Designing a nanobody against a Eubacteriales phosphoesterase

Our target is a phosphoesterase from Eubacteriales, or possibly one domain of it.

Target sequence: MTLLVLSDSHGRVDRISRACELNKGARAILFLGDGLSDLGRAELCGIPVVAVRGNCDFDSSAGASNARYEHIERVGEYNILLTHGHLLGVKEGRSRAVLRAAQLGADILLYGHTHEPEESYIAAGTDVGGVILDKPLRVFNPGSIGRPRGRGASFGVITIRGRDILLSHGEL

Starting nanobody sequence: QVQLQESGGGLVQPGGSLRLSCAASGDISRYYLLGWYRQSPGKQRELVATIQYVVGANHVYSVKGRFTISRENAKNAWYLQMNSLKPEDTGVYYCHAASLFEPDSWGQGTQVTVSS

Modelled complex:
């Protein structure tokens, strides 16, 4: 199965629609905030959405008052933590987000806010702010679909086949 | 597993209004889709309306303009406002909540009867 990971659309409804069009077989969209109102306007190709609220998703924005800042989705054997990351200070470094993910027993941390794509891996046994990981933690940022820094608009793709998982980036 | 309970059904004259409520035992913000279904006598259960928290509402053609689905996540509840009711709207109405990777949750149903 495939999951589409989007973040930080910042008014670019067209880019959400384009990412969905390129990924019509996706099981779900995991949206990491800063564009909840854009989701309501985009062509999602019938793909279901799970989203978290970002710092630019004000109470007056469509869907914002109904969205949480943090969400755990269980997909097969994987616990996936969704956060925009602004409440965890991810622009100053990811250590607080990594600690939060460890405390919640996540296998995958998805975060946004920085507009910079990332894929990294933290091995089991690593001390992350006073917590020793009992399993690996994958850390992933899809980048910004709307206001990218550097290489242009990007999104994430999570592929799960049995016990195998691959995290990758796509570009528009 | 979240438990769902409908309320607000009853007997109403044609042209009247009813508001159905679905109360959930847990946090509904984790469901990607909330909905209402109905089952008329002798028919299969059919979709009436859905709502996703960021995409908005969708209503089937036969109820568009007369029924409105809405939600209140703070109360773990969603609603079906039914206006301009017709005899063909008679049936048992079920609330429904869908997760991506867990079984769906269903209410036990509430009867709506539209007759003179």
């Amino acid at each position: 199965m495939t999951l589409l990971v989007l973040s930080d659309s910042h008014g670019r409804v067209d880019r959400i629609s384009r990412a969905c069009e390129l990924n019509k077989g996706a099981r779900a969209i995991l949206f990491l905030g800063d564009g909840l109102s854009d989701l309501g306007r985009a062509e999602l190709c019938g793909i279901p959405v799970v989203a978290v609220r970002g710092n630019c998703d004000f109470d007056s924005s469509a869907g914002a008052s109904n969205a949480r800042y943090e969400h755990i989705e269980r997909v097969g054997e994987y616990n996936i933590l969704l956060t925009h990351g602004h409440l965890l200070g991810v622009k100053e470094g990811r250590s607080r987000a990594v600690l939060r993910a460890a405390q919640l027993g996540a296998d995958i941390l998805l975060y946004g806010h920085t507009h910079e794509p990332e894929e990294s891996y933290i091995a089991a046994g690593t001390d992350v702010g006073g917590v020793i990981l009992d399993k690996p933690l994958r850390v992933f940022n899809p980048g910004s679909i709307g206001r990218p820094r550097g290489r242009g608009a990007s999104f994430g793709v999570i592929t799960i086949r049995g016990r195998d998982i691959l995290l990758s980036h796509g570009e528009l | 597993q979240v438990q769902l309970q409908e309320s607000g059904g009853g007997l109403v004259q044609p042209g009247g209004s009813l508001r159905l409520s679905c109360a959930a035992s847990g946090d509904i913000s984790r469901y990607y889709l909330l909905g209402w279904y109905r089952q008329s006598p002798g028919k299969q259960r059919e979709l009436v309306a859905t709502i996703q928290y960021v995409v908005g509402a969708n209503h089937v053609y036969s109820v568009k303009g007369r029924f409105t689905i809405s939600r209140e996540n703070a109360k773990n509840a969603w609603y079906l406002q039914m206006n301009s009711l017709k005899p063909e709207d008679t049936g048992v109405y079920y609330c429904h909540a869908a997760s991506l990777f867990e079984p769906d949750s269903w209410g036990q149903g509430t009867q709506v009867t539209v007759s003179s």

The site takes in the target's stretch from L39 to A51, with R27 and A28, part of the run from A62 to A67, and E73 to G76. Numbering is sequential along each chain, with no antibody scheme. All structures and outcomes here come from computation rather than measurement, so real binding may differ. Each round modifies the current lead, the best design so far.

Round 1. Q: The starting nanobody has no reliable pose, so its D27, in CDR1, has no known partner. What does D27T do to predicted affinity? A: Lowers it. The model still cannot place the binder, so no contacts explain the drop. The starting design remains the current lead.

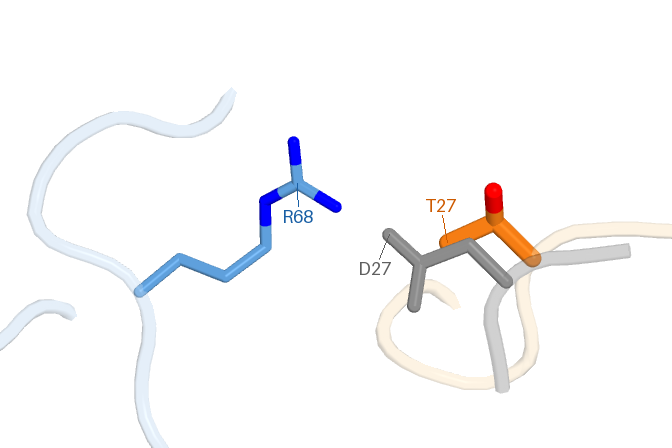
D27T near target R68, with the old side chain in gray, the new one in orange and target residues in blue. Here and below, any dashes link polar atoms that lie close in one sampled model; only those that persist from model to model count as bonds in the text.

Round 2. Q: The binder's Y32, also in CDR1, likewise has no assignable contacts. Is the Y32D variant predicted to bind more tightly than the current lead? A: Yes, far more tightly, and we keep it. A credible pose appears, with D32 just grazing target P48. So faint a contact hardly explains the gain; perhaps the bulky tyrosine was obstructing the approach.

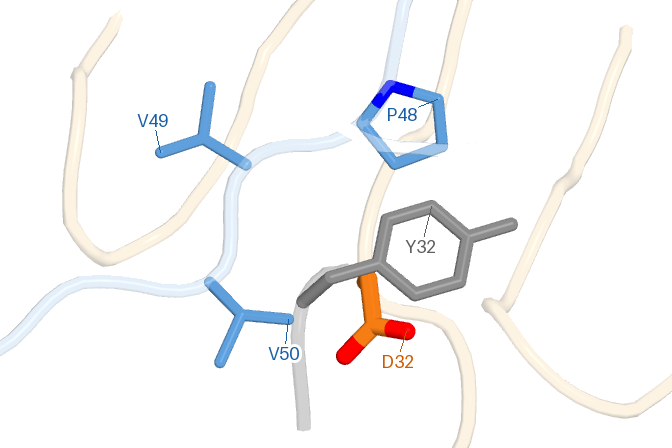
Y32D with target P48, V49 and V50.

Round 3. Q: In the binder's CDR3, L100 rests against target R27, A28, E73 and V75, while the backbone of E102 hydrogen-bonds to R27. Do L100D and E102Y together strengthen or weaken the modelled complex? A: They weaken it greatly, and are dropped. The pose becomes uncertain. Aspartate may be unwelcome beside the target's acidic E73 and nonpolar V75, but either substitution could be responsible.

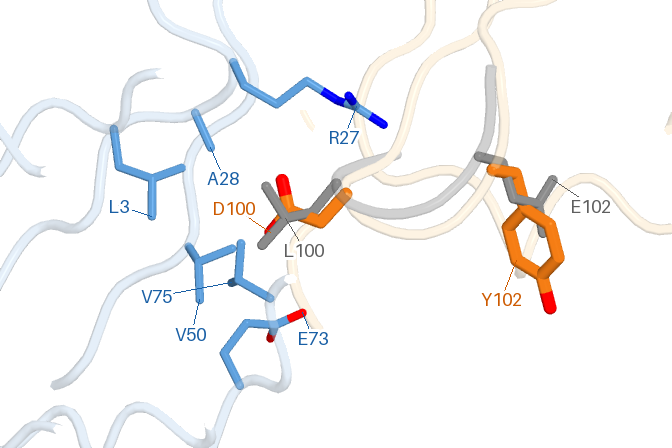
L100D and E102Y laid onto the earlier design's pose, near target R27, A28, E73 and V75.

Round 4. Q: The binder's F101, in CDR3, lies against target E73, R74 and V75. Is F101W expected to hurt or help binding? A: Neither, so phenylalanine stays. Tryptophan packs against E73 alone. The larger ring seems to be accommodated without finding additional useful surface.

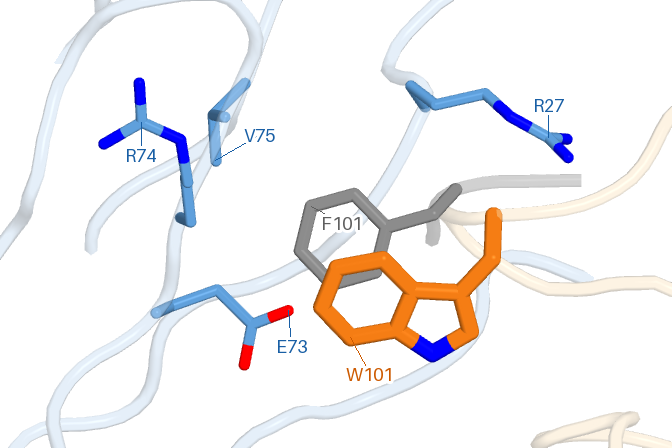
F101W with target E73, R74 and V75.

Round 5. Q: Return to the binder's L100, against target R27, A28, E73 and V75. How does L100V change predicted affinity? A: Raises it, and valine joins the current lead. It lightly brushes the same four residues, plus target V50. Lighter contact with a better result suggests that a compact nonpolar side chain lets CDR3 settle more comfortably.

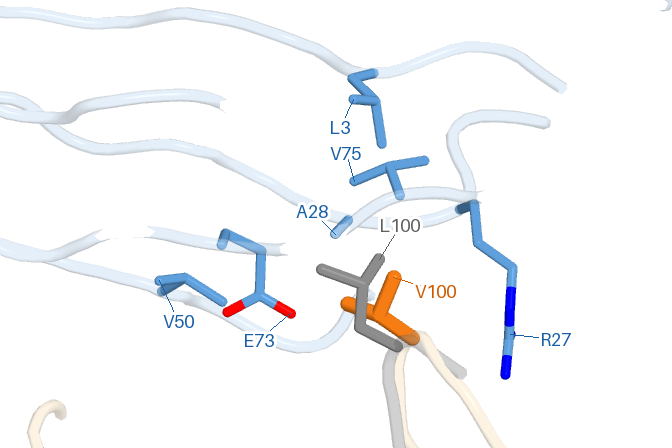
L100V with target R27, A28, V50, E73 and V75.

Round 6. Q: The binder's Q52, in CDR2, packs against target P48 and V49 and hydrogen-bonds to the V49 backbone. Before we order Q52N, is it predicted to hurt binding? A: Yes, binding suffers badly, and we keep glutamine. The variant has no dependable pose. Asparagine offers the same amide on a chain one carbon shorter, so it probably cannot reach the target's backbone.

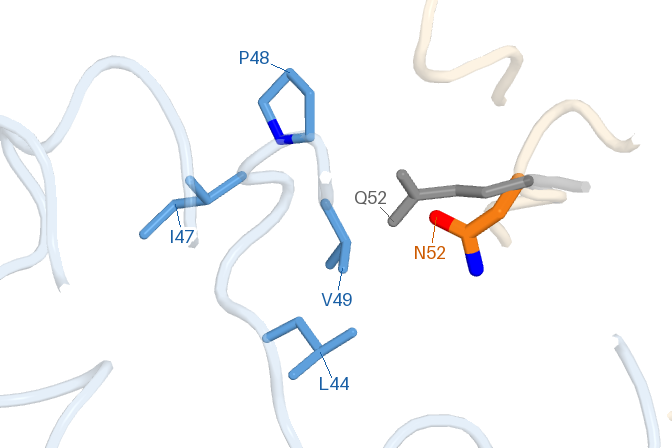
Q52N laid onto the earlier design's pose, near target I47, P48 and V49.

Round 7. Q: The binder's N58, in CDR2, hydrogen-bonds to the backbone of target G40 and A42. What does N58Q do to computed affinity? A: Raises it, and we carry it forward. Glutamine retains both partners and adds the backbone of L39. The extra carbon likely brings the amide closer to the backbone groups exposed where this target helix ends.

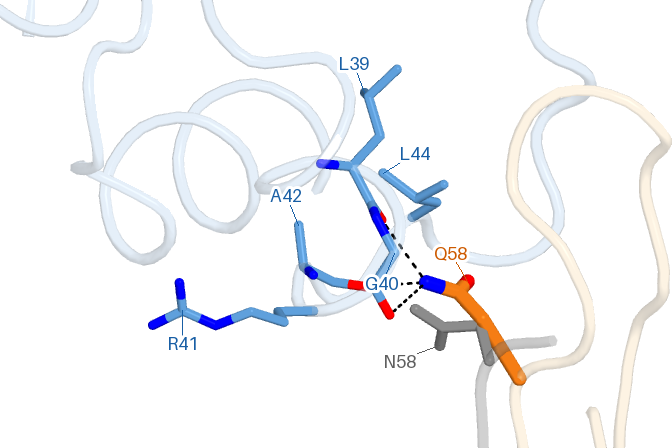
N58Q with target L39, G40 and A42.

Round 8. Q: The binder's V100 now sits against target A28 and V75, and E102 has its backbone bond to target R27. Is a variant with V100Y and E102I predicted to bind more tightly than the current lead? A: No, far less tightly, so both are discarded. Tyrosine contacts R27, A28, V50 and E73, even hydrogen-bonding to E73. But I102 only skims R27, without the backbone bond, and binder V54 loses touch with target V49. The large ring may displace the loop, though we cannot separate the two substitutions. More contacts at one position need not improve the whole interface.

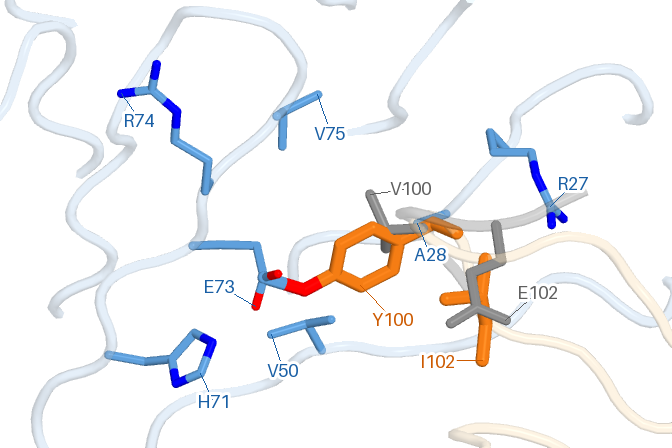
V100Y and E102I with target R27, A28, V50 and E73.

Round 9. Q: The binder's Q58 bonds to the backbone of target L39, G40 and A42, and its F101 leans on E73 and R74. Do Q58L and F101Y strengthen or weaken the predicted complex? A: They weaken it sharply, and neither is kept. No trustworthy pose remains. Leucine's side chain cannot form hydrogen bonds, which makes Q58L a natural suspect, but the added hydroxyl at 101 is not tested alone.

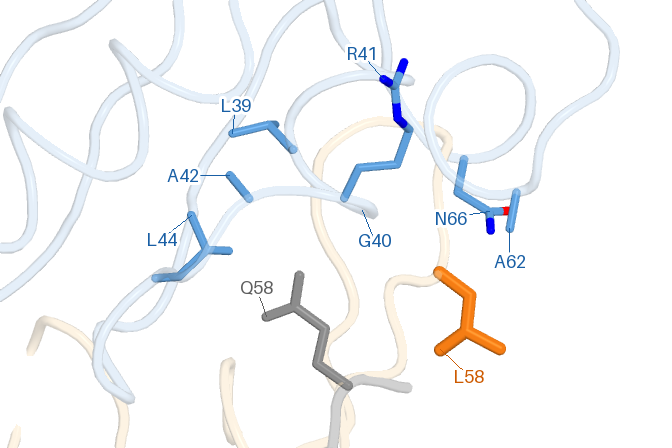
Q58L laid onto the earlier design's pose, near target L39, G40 and A42.

Round 10. Q: The binder's Y31, in CDR1, makes no lasting contact with the target. Does Y31F hurt or help modelled binding? A: Neither, and the current lead stands. Phenylalanine also stays off the target, so the hydroxyl appears dispensable. Binder V54 loses its contact with target V49, at no evident cost.

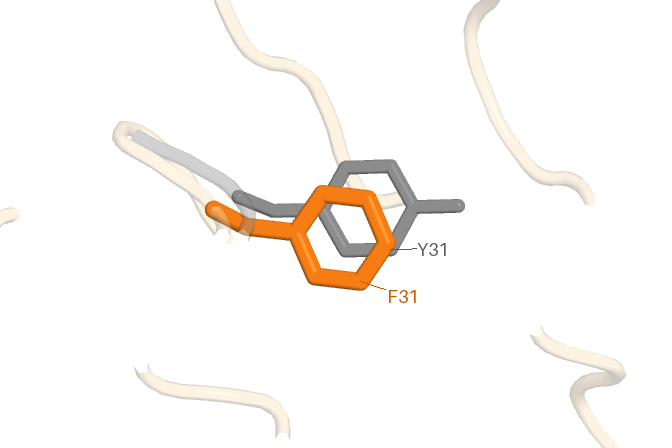
Y31F, with no target residue close enough to draw.

Round 11. Q: The binder's Y53, in CDR2, hydrogen-bonds through its backbone to target N66. How does Y53K change affinity? A: It probably leaves it unchanged, and tyrosine stays. Lysine preserves the bond, plausibly because main-chain atoms make it. The contact between binder V54 and target V49 again disappears.

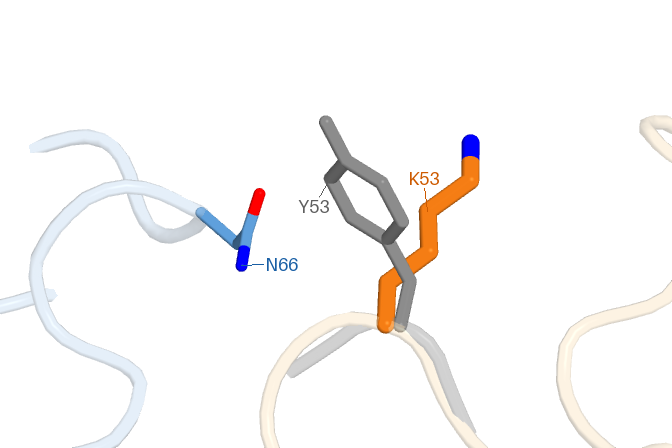
Y53K with target N66.

Round 12. Q: In the binder's CDR1, S29 has no regular partner, while D32 grazes target P48, V49 and V50. Before we order S29N with D32L, are they expected to hurt binding? A: No, they help, and both enter the current lead. N29 remains out of contact, whereas L32 packs against P48 and V50. Leucine plausibly suits this nonpolar patch better than a carboxylate, without tyrosine's bulk, although a contribution from S29N cannot be excluded.

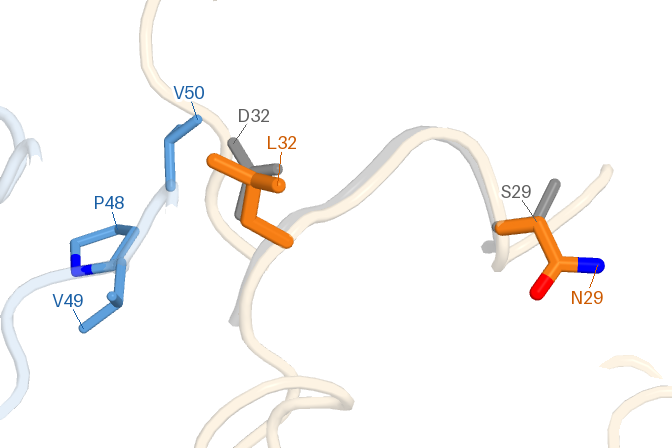
D32L and S29N with target P48, V49 and V50.

Round 13. Q: The binder's Q52 now bonds to the backbone of target I47 and V49 while packing on P48 and V49, and its V100 meets A28 and E73. What do Q52F and V100L do to predicted affinity? A: They lower it steeply, and are rejected. The model cannot settle on a pose. Phenylalanine lacks the bonding amide, and leucine reverses the gain of round 5, so both may contribute.

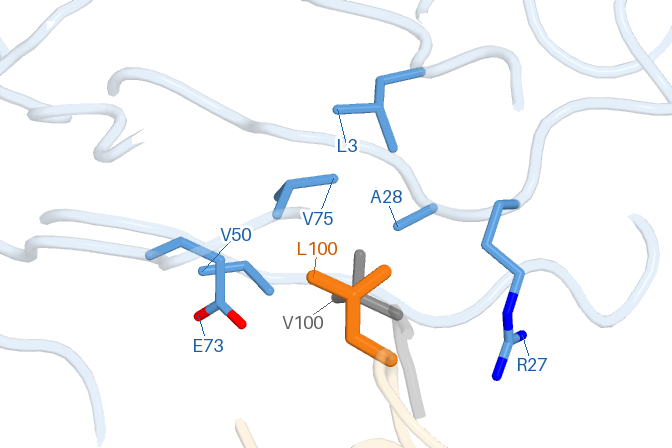
V100L with target R27, A28, E73 and V75.

Round 14. Q: The binder's L33, in CDR1, covers target G46 and P48, close to where Q52 holds the I47 and V49 backbone. Is a variant with L33Y and Q52Y predicted to bind more tightly than the current lead? A: No, much less tightly, and we keep neither. The pose is again unreliable. Two large rings may crowd the area around P48, and tyrosine is unlikely to reproduce glutamine's bonds. Their separate effects are unknown.

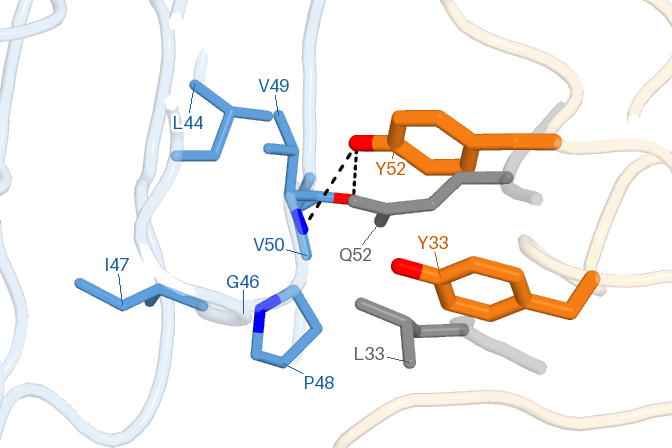
Q52Y and L33Y with target G46, I47, P48 and V49.

Round 15. Q: The binder's V54, in CDR2, nestles among target V49, A51, N66 and A67. Does V54D strengthen or weaken the computed complex? A: Weakens it greatly, so valine stays. Aspartate touches A51 and hydrogen-bonds to its backbone, but loses the other three partners. The new bond probably cannot repay the lost packing and the cost of taking a charge out of water.

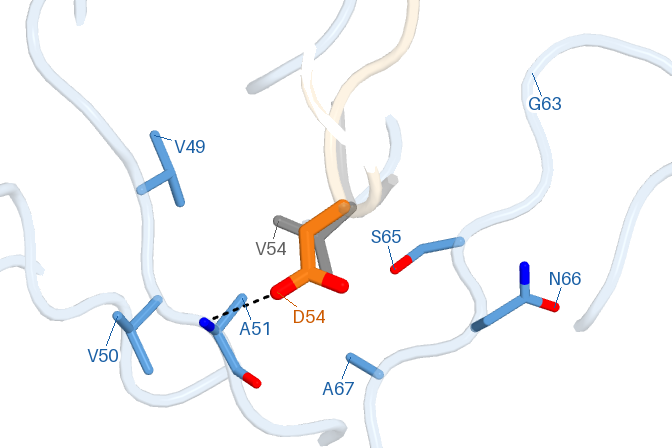
V54D with target V49, A51, N66 and A67.

Round 16. Q: Beside V54, with its four partners, the binder's V55 lies on target L39, L44 and V49. Are V54A and V55T together expected to hurt or help binding? A: They hurt, and are set aside. A54 retains only V49, T55 shifts to L39 and G40, and binder Y53 loses both its bond and its packing with target N66. A smaller side chain next to a more polar one seems to fill this nonpolar surface less well, though the blame cannot be divided.

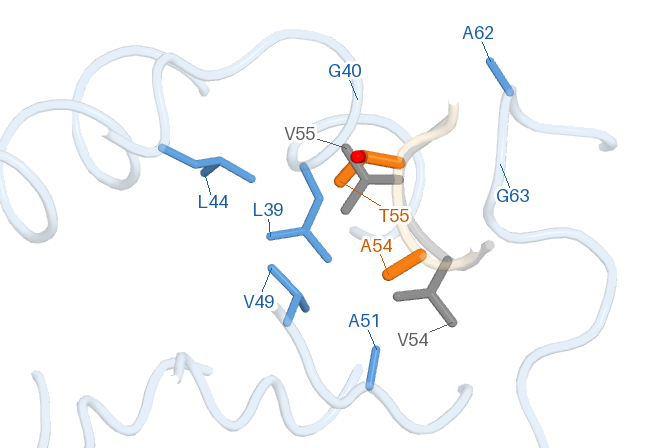
V54A and V55T with target L39, G40, L44, V49 and A51.

Round 17. Q: The binder's Y53 packs against target N66 as well as bonding to it through the backbone. How does Y53S change affinity? A: It probably leaves it unchanged, and the current lead stands. Serine keeps both interactions. Together with the lysine result, this suggests that the main chain matters more here than the ring.

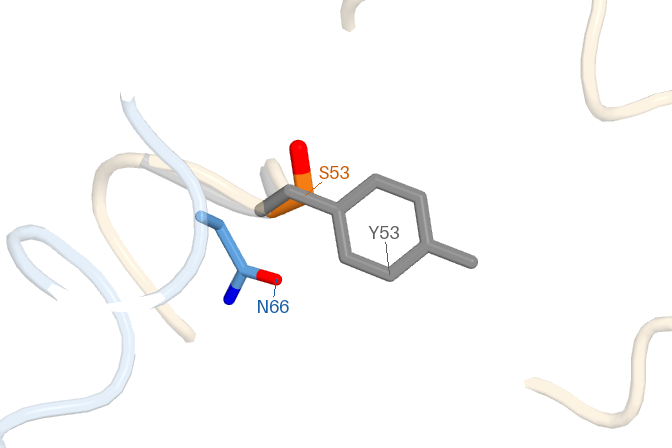
Y53S with target N66.

The best design overall is the one from round 12. It carries S29N, Y32L (by way of aspartate), N58Q and L100V, has a confidently modelled interface, and is predicted to bind far better than the starting nanobody.

Final nanobody sequence: QVQLQESGGGLVQPGGSLRLSCAASGDINRYLLLGWYRQSPGKQRELVATIQYVVGAQHVYSVKGRFTISRENAKNAWYLQMNSLKPEDTGVYYCHAASVFEPDSWGQGTQVTVSS

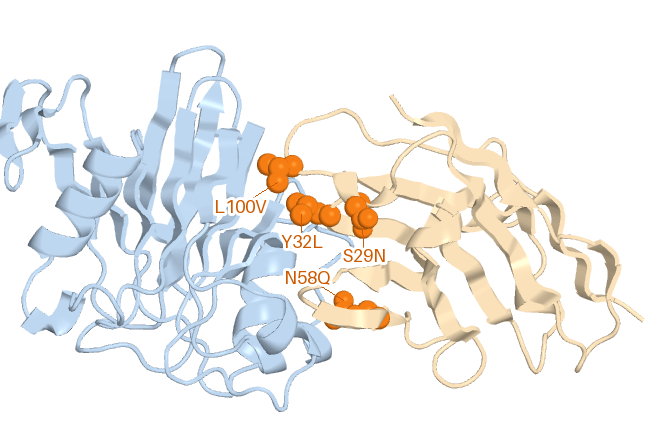
The whole final complex, with the target in pale blue, the binder in pale orange and side chains that differ from the start as orange spheres.

So what does this target want? The predictions favor two glutamines in the binder's CDR2, each long enough to reach exposed target backbone: Q52 at I47 and V49, and Q58 at L39, G40 and A42. Asparagine does worse at both positions.

Around them, the predictions favor small to medium nonpolar side chains. Binder L32 and L33 flank target P48, V54 sits among V49, A51, N66 and A67, and V55 covers L39, L44 and V49. In CDR3, compact V100 meets target A28 and E73, while F101 lies on V75 and G76, with tryptophan no improvement. Binder position 53 contributes a backbone bond to N66 and tolerates quite different side chains.

The predictions argue against tyrosine at binder position 32, aspartate at 54 and giving up either glutamine. On the weaker evidence of paired substitutions, they also discourage shrinking V54 while making V55 polar, a large ring at 33, and aspartate or tyrosine at 100 alongside replacement of E102.